The target is the sulfur carrier subunit of molybdopterin synthase from Alphaproteobacteria, a small protein involved in making the molybdenum cofactor.

Target sequence: MKILYFSWLKEKVGKSLEEIEKPNEVHSIKDLIEFLENSSANHQNAFKHLKSIKVAVNKEFADFETLINEKDEIAFFPPVTGG

The starting design is a 94-residue helical minibinder: HLSKKERLKDIKDLHLHVLKVELNQVHKKYGTSKKLLKDFEKFVEGKAKFILDFAIKNDIEDKELTKIMAKAFIAALKLYEKIAKKNPVKGNNQ

Folding the sequences together gives this model.
């Protein structure tokens, strides 16, 4: 699975892109976030404030309950405050 | 320690990605062709690059670039929606 990070999420994680093999225990975005938080202090710090994080799955806006699959593209990004 | 150039690029990358998600929603809503979506994505990529290059050359502040990108991309999204309404590919005007 492919994971993209934008803006301050990219800065905190230390990379814009990572590819991982989806763990069997990960079924939703929420599960993925918990897995990532446990993988490093950088990820834990990046996901500290979930209200400030939006997610898209395969170029579709999603929520943290959205189920995910091995080949999905996941993007984490801050809210875009347009006019 | 990100340079200003890197921060401005990150702003562009964020706004462009979000716009592509939004264009995909319009594509699905109105059933536009994959070619139209792809062509419009190329158009907005060029626009984003132009705005970024302008911002770097003119030393535009981070928050000002955010405003410029937001306004330009709202207009681009409205334009794509207008085009999609006028050019149904699969008879979506039932």
């Amino acid at each position: 699975m492919k994971i993209l990070y934008f803006s301050w999420l990219k800065e905190k994680v230390g990379k814009s892109l990572e590819e991982i093999e989806k763990p069997n225990e990960v079924h939703s975005i929420k599960d993925l976030i918990e897995f990532l938080e446990n993988s490093s202090a950088n990820h834990q710090n990046a996901f500290k404030h979930l209200k400030s994080i939006k997610v898209a799955v395969n170029k579709e806006f999603a929520d943290f309950e959205t189920l995910i699959n091995e080949k999905d593209e996941i993007a984490f990004f801050p809210p875009v405050t347009g006019g | 320690h990100l340079s200003k150039k890197e921060r401005l690029k990150d702003i562009k990358d964020l706004h462009l990605h979000v716009l592509k998600v939004e264009l995909n929603q319009v594509h699905k809503k109105y059933g536009t062709s994959k070619k139209l979506l792809k062509d419009f994505e190329k158009f907005v990529e060029g626009k984003a690059k132009f705005i970024l290059d302008f911002a770097i050359k003119n030393d535009i502040e981070d928050k000002e670039l955010t405003k410029i990108m937001a306004k330009a991309f709202i207009a681009a999204l409205k334009l794509y929606e207008k085009i999609a309404k006028k050019n149904p590919v699969k008879g979506n005007n039932q």

The site spans target strand residues L4, F6, A56, A75 and F77, with K10 and E11 on a nearby helix. Target loops add S7, the stretch from N58 to F61, and P78, V80, T81 and G82 near the C-terminus. Nothing here has been measured: structures and outcomes alike are computed. Each variant is built on the incumbent, the best design so far, and compared with it.

Is the H17→D, E22→S variant a weaker or stronger partner for the target? In the binder's first helix, H17 rests on target F6 and A75, and E22 on target F61. The prediction is far weaker, with no reliable bound structure. Placing a carboxylate against nonpolar side chains is probably costly, though the shorter serine may share the blame.

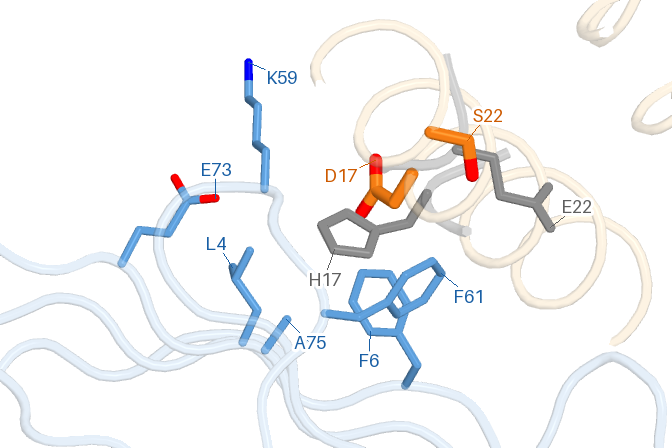
H17→D and E22→S near target F6, F61 and A75, with old side chains in gray, new ones in orange and target residues in blue. In every panel, a dashed line is a polar contact in that particular model; a bond that most other predictions lack is treated as absent in the text.

L2→Y alters a binder loop residue lying against target E11, and so would impair recognition. True? Not true; predicted recognition improves, and this variant becomes the incumbent. Tyrosine also lies against E11. Its broad ring may cover more of that side chain, but the contacts alone do not explain the gain.

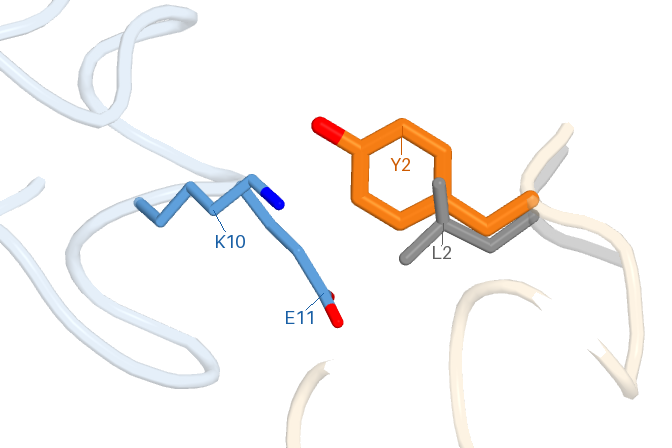
L2→Y beside target K10 and E11.

Does H17→F, replacing the imidazole that sits on target F6 and A75, reduce the binder's affinity? No, predicted affinity rises sharply, and the mutation is carried forward. Phenylalanine keeps both partners and also reaches target A56 and F77, although binder K20 eases away from target K59. A larger, wholly nonpolar ring seems to suit a patch where small alanines leave room beside aromatic side chains.

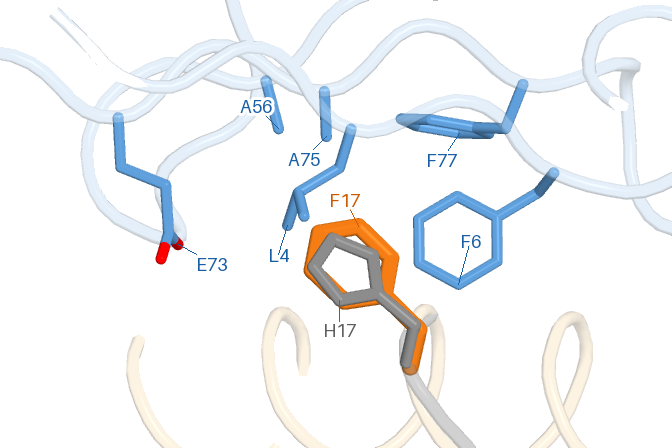
H17→F among target F6, A56, A75 and F77.

Does V21→Q weaken the interaction? This first-helix valine nestles against target K59, E60 and F61. Yes, the modelled interaction is much weaker. Glutamine still touches K59 and F61 and hydrogen-bonds to the E60 backbone, but binder N24 loses its hydrogen bond to the K59 backbone. The longer side chain may disturb the fit along this loop.

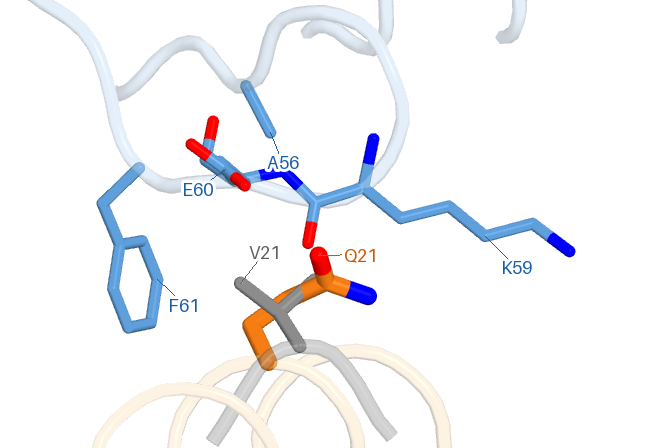
V21→Q against target K59, E60 and F61.

Are V18→L and N24→Q together positive, negative or null for affinity? Binder V18 contacts target F77 and V80, while N24 bonds to the target K59 backbone. Strongly negative, by prediction. Leucine adds target F61 and glutamine adds a bond to the target N58 backbone, yet binder H15 loses target V80. Either longer side chain might shift the helix, so new contacts need not mean a better fit.

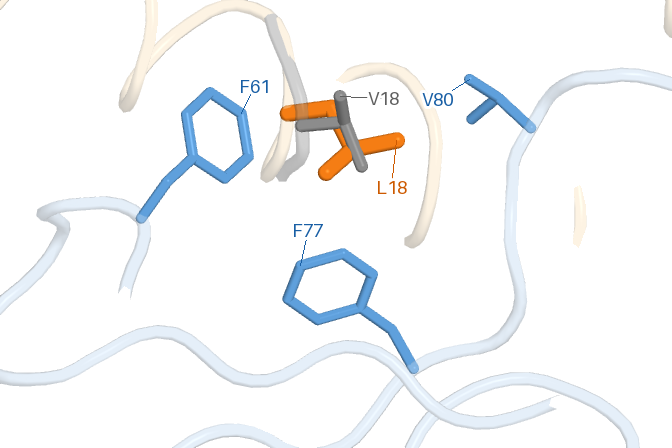
V18→L near target F61, F77 and V80.

How would F73→R with I74→Q change engagement with the target? In the binder's third helix, F73 has no lasting target contact and I74 only grazes target G82 and G83. Predicted engagement strengthens, and both mutations join the incumbent. Arginine hydrogen-bonds to the target T81 backbone, while glutamine just brushes G82. Polar side chains plausibly suit the exposed backbone of this tail, though neither mutation can be credited alone.

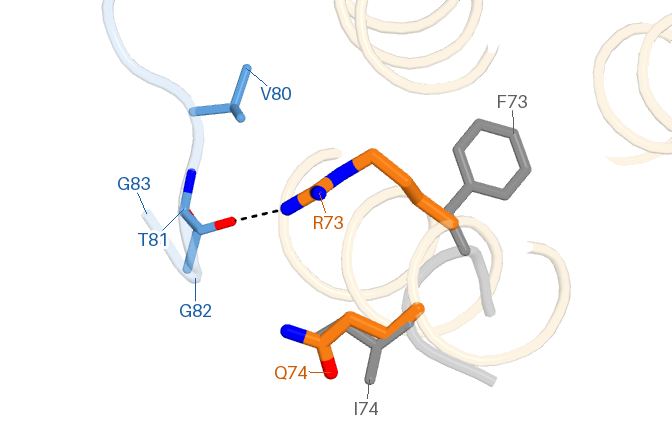
F73→R and I74→Q beside target V80, T81, G82 and G83.

Is the Y2→Q, V21→Y variant a weaker or stronger partner? Binder Y2 leans on target E11, and V21 on target K59, E60 and F61. Much weaker, the modelling suggests. Q2 keeps E11, while Y21 trades E60 for target A56. Binder F17 loses A56, and binder N24 again loses its backbone bond. Crowding at position 21 would echo V21→Q, but removing Y2 may also contribute.

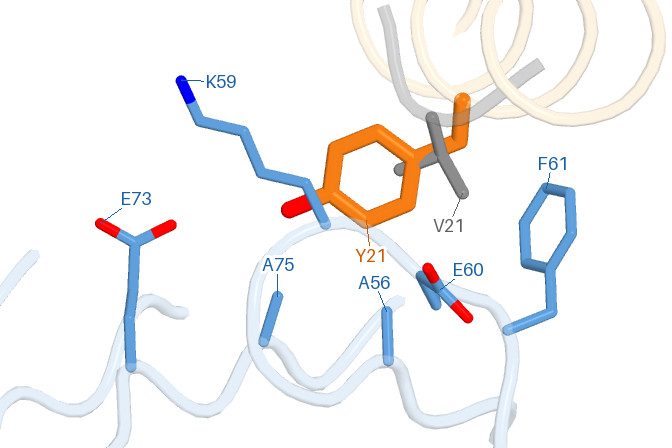
V21→Y near target A56, K59, E60 and F61.

A70→S, at a third-helix position that only skims target T81, would impair recognition. True? Not true; predicted recognition stays steady, and the incumbent remains. Serine lightly touches target V80 instead, and its hydroxyl apparently finds no useful partner.

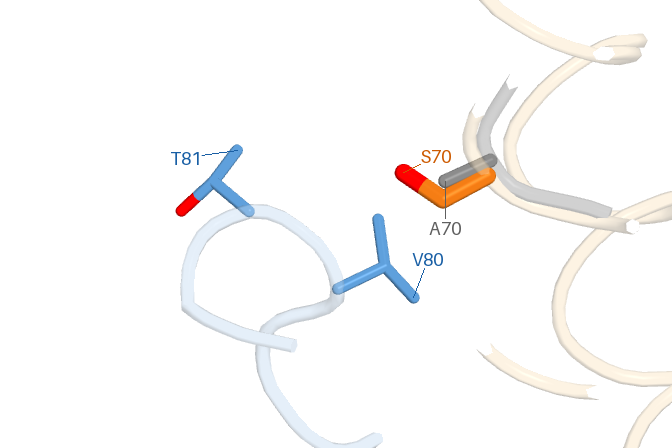
A70→S near target V80 and T81.

Does D10→S reduce affinity, given that this first-helix aspartate forms a salt bridge with target K10? No, computed affinity is about the same, so D10 stays. Serine makes only glancing contact with target S7 and K10. The bridge may be worth little because water competes for both charges.

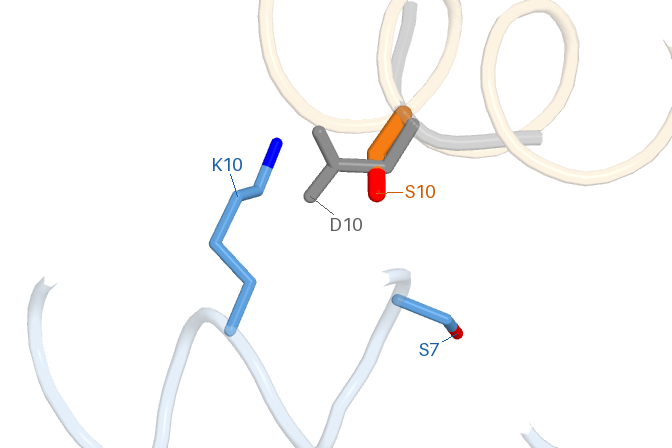
D10→S beside target S7 and K10.

Do D10→Y and F17→I weaken the interaction? Binder D10 pairs with target K10, and F17 covers target F6, A56, A75 and F77. Yes, severely in the prediction, which yields no dependable binding arrangement. Losing the ring at position 17 is the likelier cause, given its earlier benefit, but a bulky tyrosine at position 10 could also interfere.

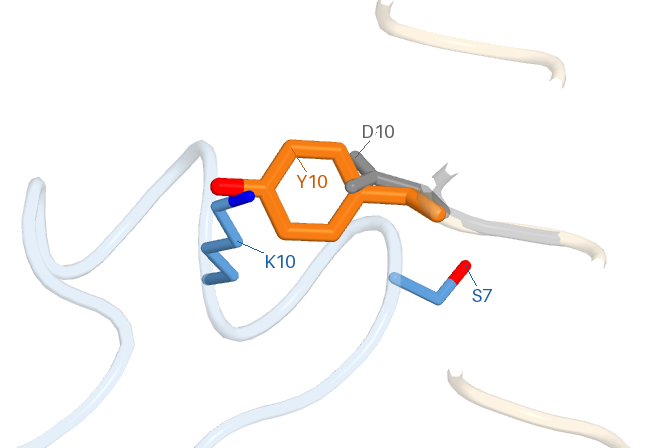
D10→Y near target S7 and K10, with the variant overlaid on the incumbent's pose.

Are L14→F and K28→A together positive, negative or null for affinity? On the binder's first helix, L14 meets target F77, P78 and V80, and K28 forms a salt bridge with target E60. Strongly negative, the calculation indicates. Phenylalanine adds target F6, but alanine leaves E60 behind and binder H15 loses target V80. Excess bulk, the missing bridge or both could be responsible.

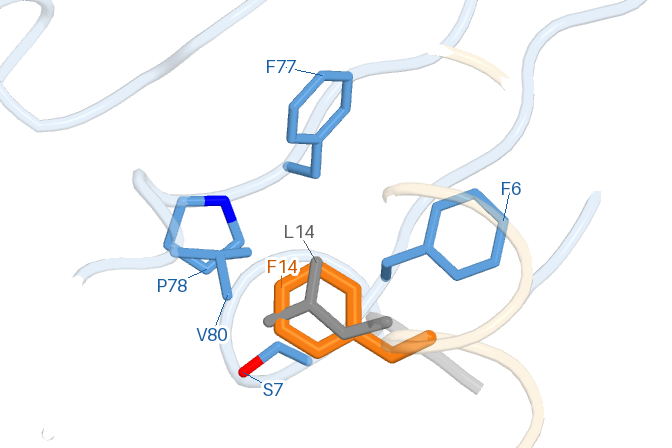
L14→F among target F6, F77, P78 and V80.

How would D10→R, reversing the charge that pairs with target K10, change engagement? It is predicted to weaken it. Arginine lies against K10, bringing positive charges together. Since serine is tolerated here, repulsion is a better explanation than the lost salt bridge.

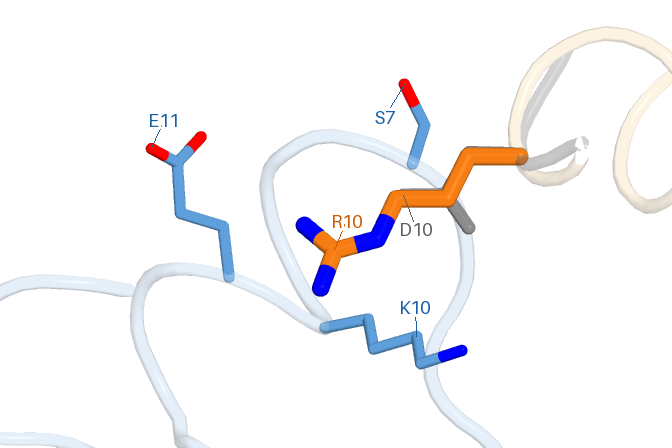
D10→R beside target S7, K10 and E11.

Is the F17→T, V18→T variant a weaker or stronger partner? Binder F17 spans target F6, A56, A75 and F77, and V18 adjoins target F77 and V80. Far weaker, as modelled, and no trustworthy complex emerges. Together the threonines remove a ring and bring hydroxyls to a greasy surface, which probably undermines the center of the interface.

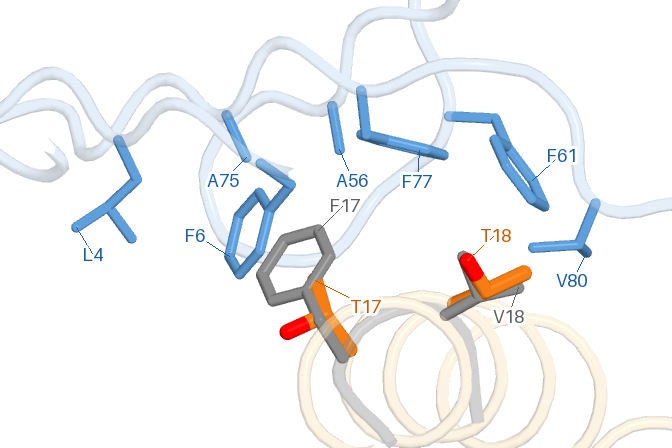
F17→T and V18→T facing target F6, A56, A75, F77 and V80.

F17→V alone, removing the ring that lies over target F6, A56, A75 and F77, would impair recognition. True? True; predicted recognition suffers greatly. Of those partners, valine reaches only F6. Being nonpolar is apparently not enough here, because the side chain must also fill the space.

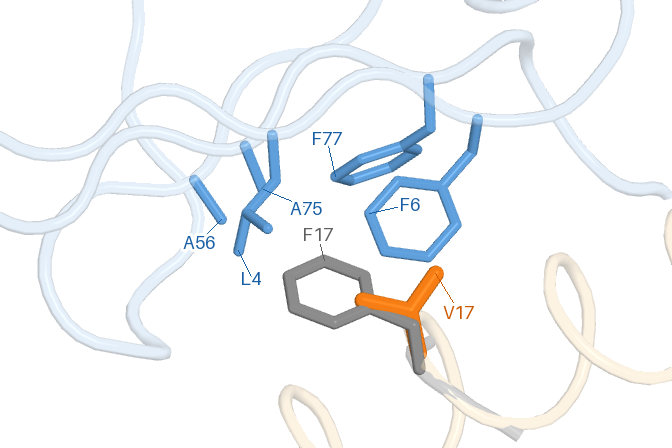
F17→V among target F6, A56, A75 and F77.

Does A70→G, trimming a methyl group that scarcely meets target T81, reduce affinity? No, predicted affinity holds steady, and the alanine is retained. Glycine stays at the fringe of T81, while binder Q74 settles against target G82. As with serine, this position seems too peripheral to matter much.

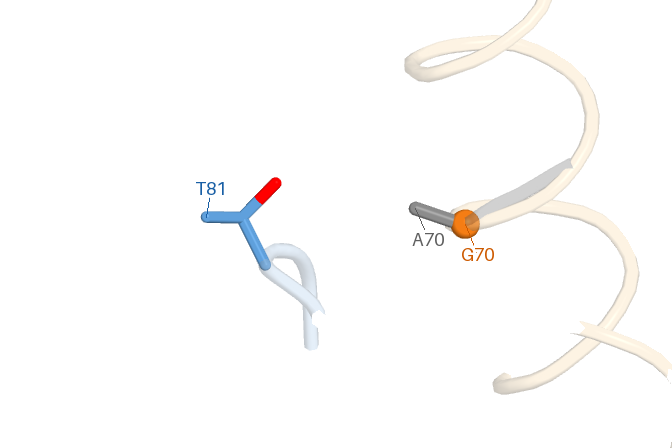
A70→G beside target T81.

Does K20→E, at a first-helix lysine only loosely touching target K59, weaken the interaction? No, the computed interaction is essentially unaffected, and the mutation is not kept. Glutamate forms a salt bridge with K59, while binder K28 sits less snugly on target E60. The changes may cancel, or the new bridge may simply be worth little.

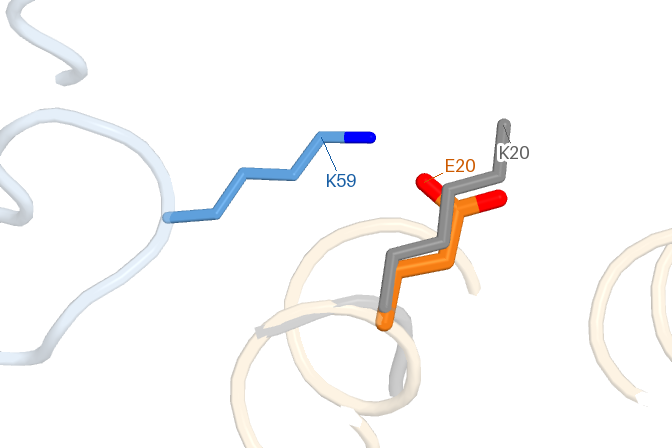
K20→E beside target K59.

Are D10→Q and A70→S together positive, negative or null for affinity? Binder D10 bridges to target K10, and A70 skims target T81. Null, by prediction, so the incumbent stands. Glutamine brushes target S7, K10 and E11, and serine brushes T81. This fits the earlier tolerance of serine at each position.

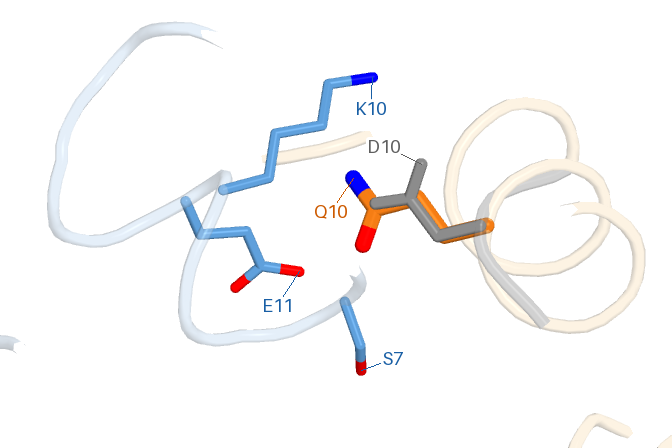
D10→Q near target S7, K10 and E11.

The best design overall carries L2→Y, H17→F, F73→R and I74→Q. It is predicted to bind far better than the starting design, with a confidently modelled interface.

Final sequence: HYSKKERLKDIKDLHLFVLKVELNQVHKKYGTSKKLLKDFEKFVEGKAKFILDFAIKNDIEDKELTKIMAKARQAALKLYEKIAKKNPVKGNNQ

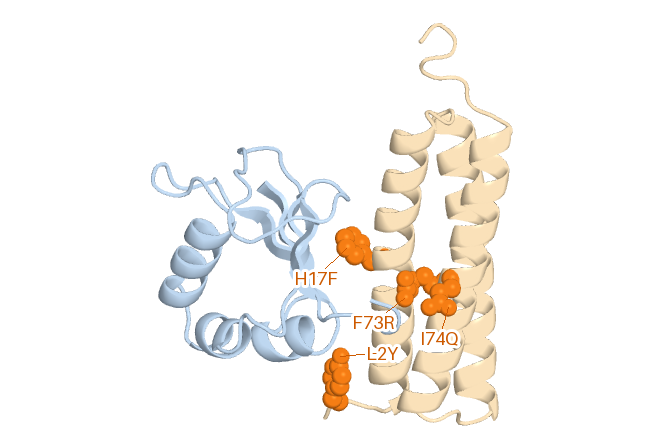
The final complex, with the target in pale blue, the binder in pale orange and side chains that differ from the start as orange spheres.

What does this target want from a binder? Above all, the predictions favor phenylalanine at binder position 17, covering target F6, A56, A75 and F77. Around it they favor moderately sized nonpolar residues: L14 and V18 against target F77 and V80, and V21 against the target loop from K59 to F61. Binder N24 holds that loop's backbone, and K28 pairs with target E60. At the edges, they favor tyrosine at position 2 and the combination of R73 and Q74 along the target's tail.

Binder position 70 accepts small residues, position 20 takes either lysine or glutamate, and position 10 tolerates serine or glutamine in place of its salt bridge. The predictions argue against a smaller side chain at 17, a longer one at 21, and a positive charge facing target K10. Enlarging residues 14, 18 or 24 also looks risky, although those mutations appear only in pairs.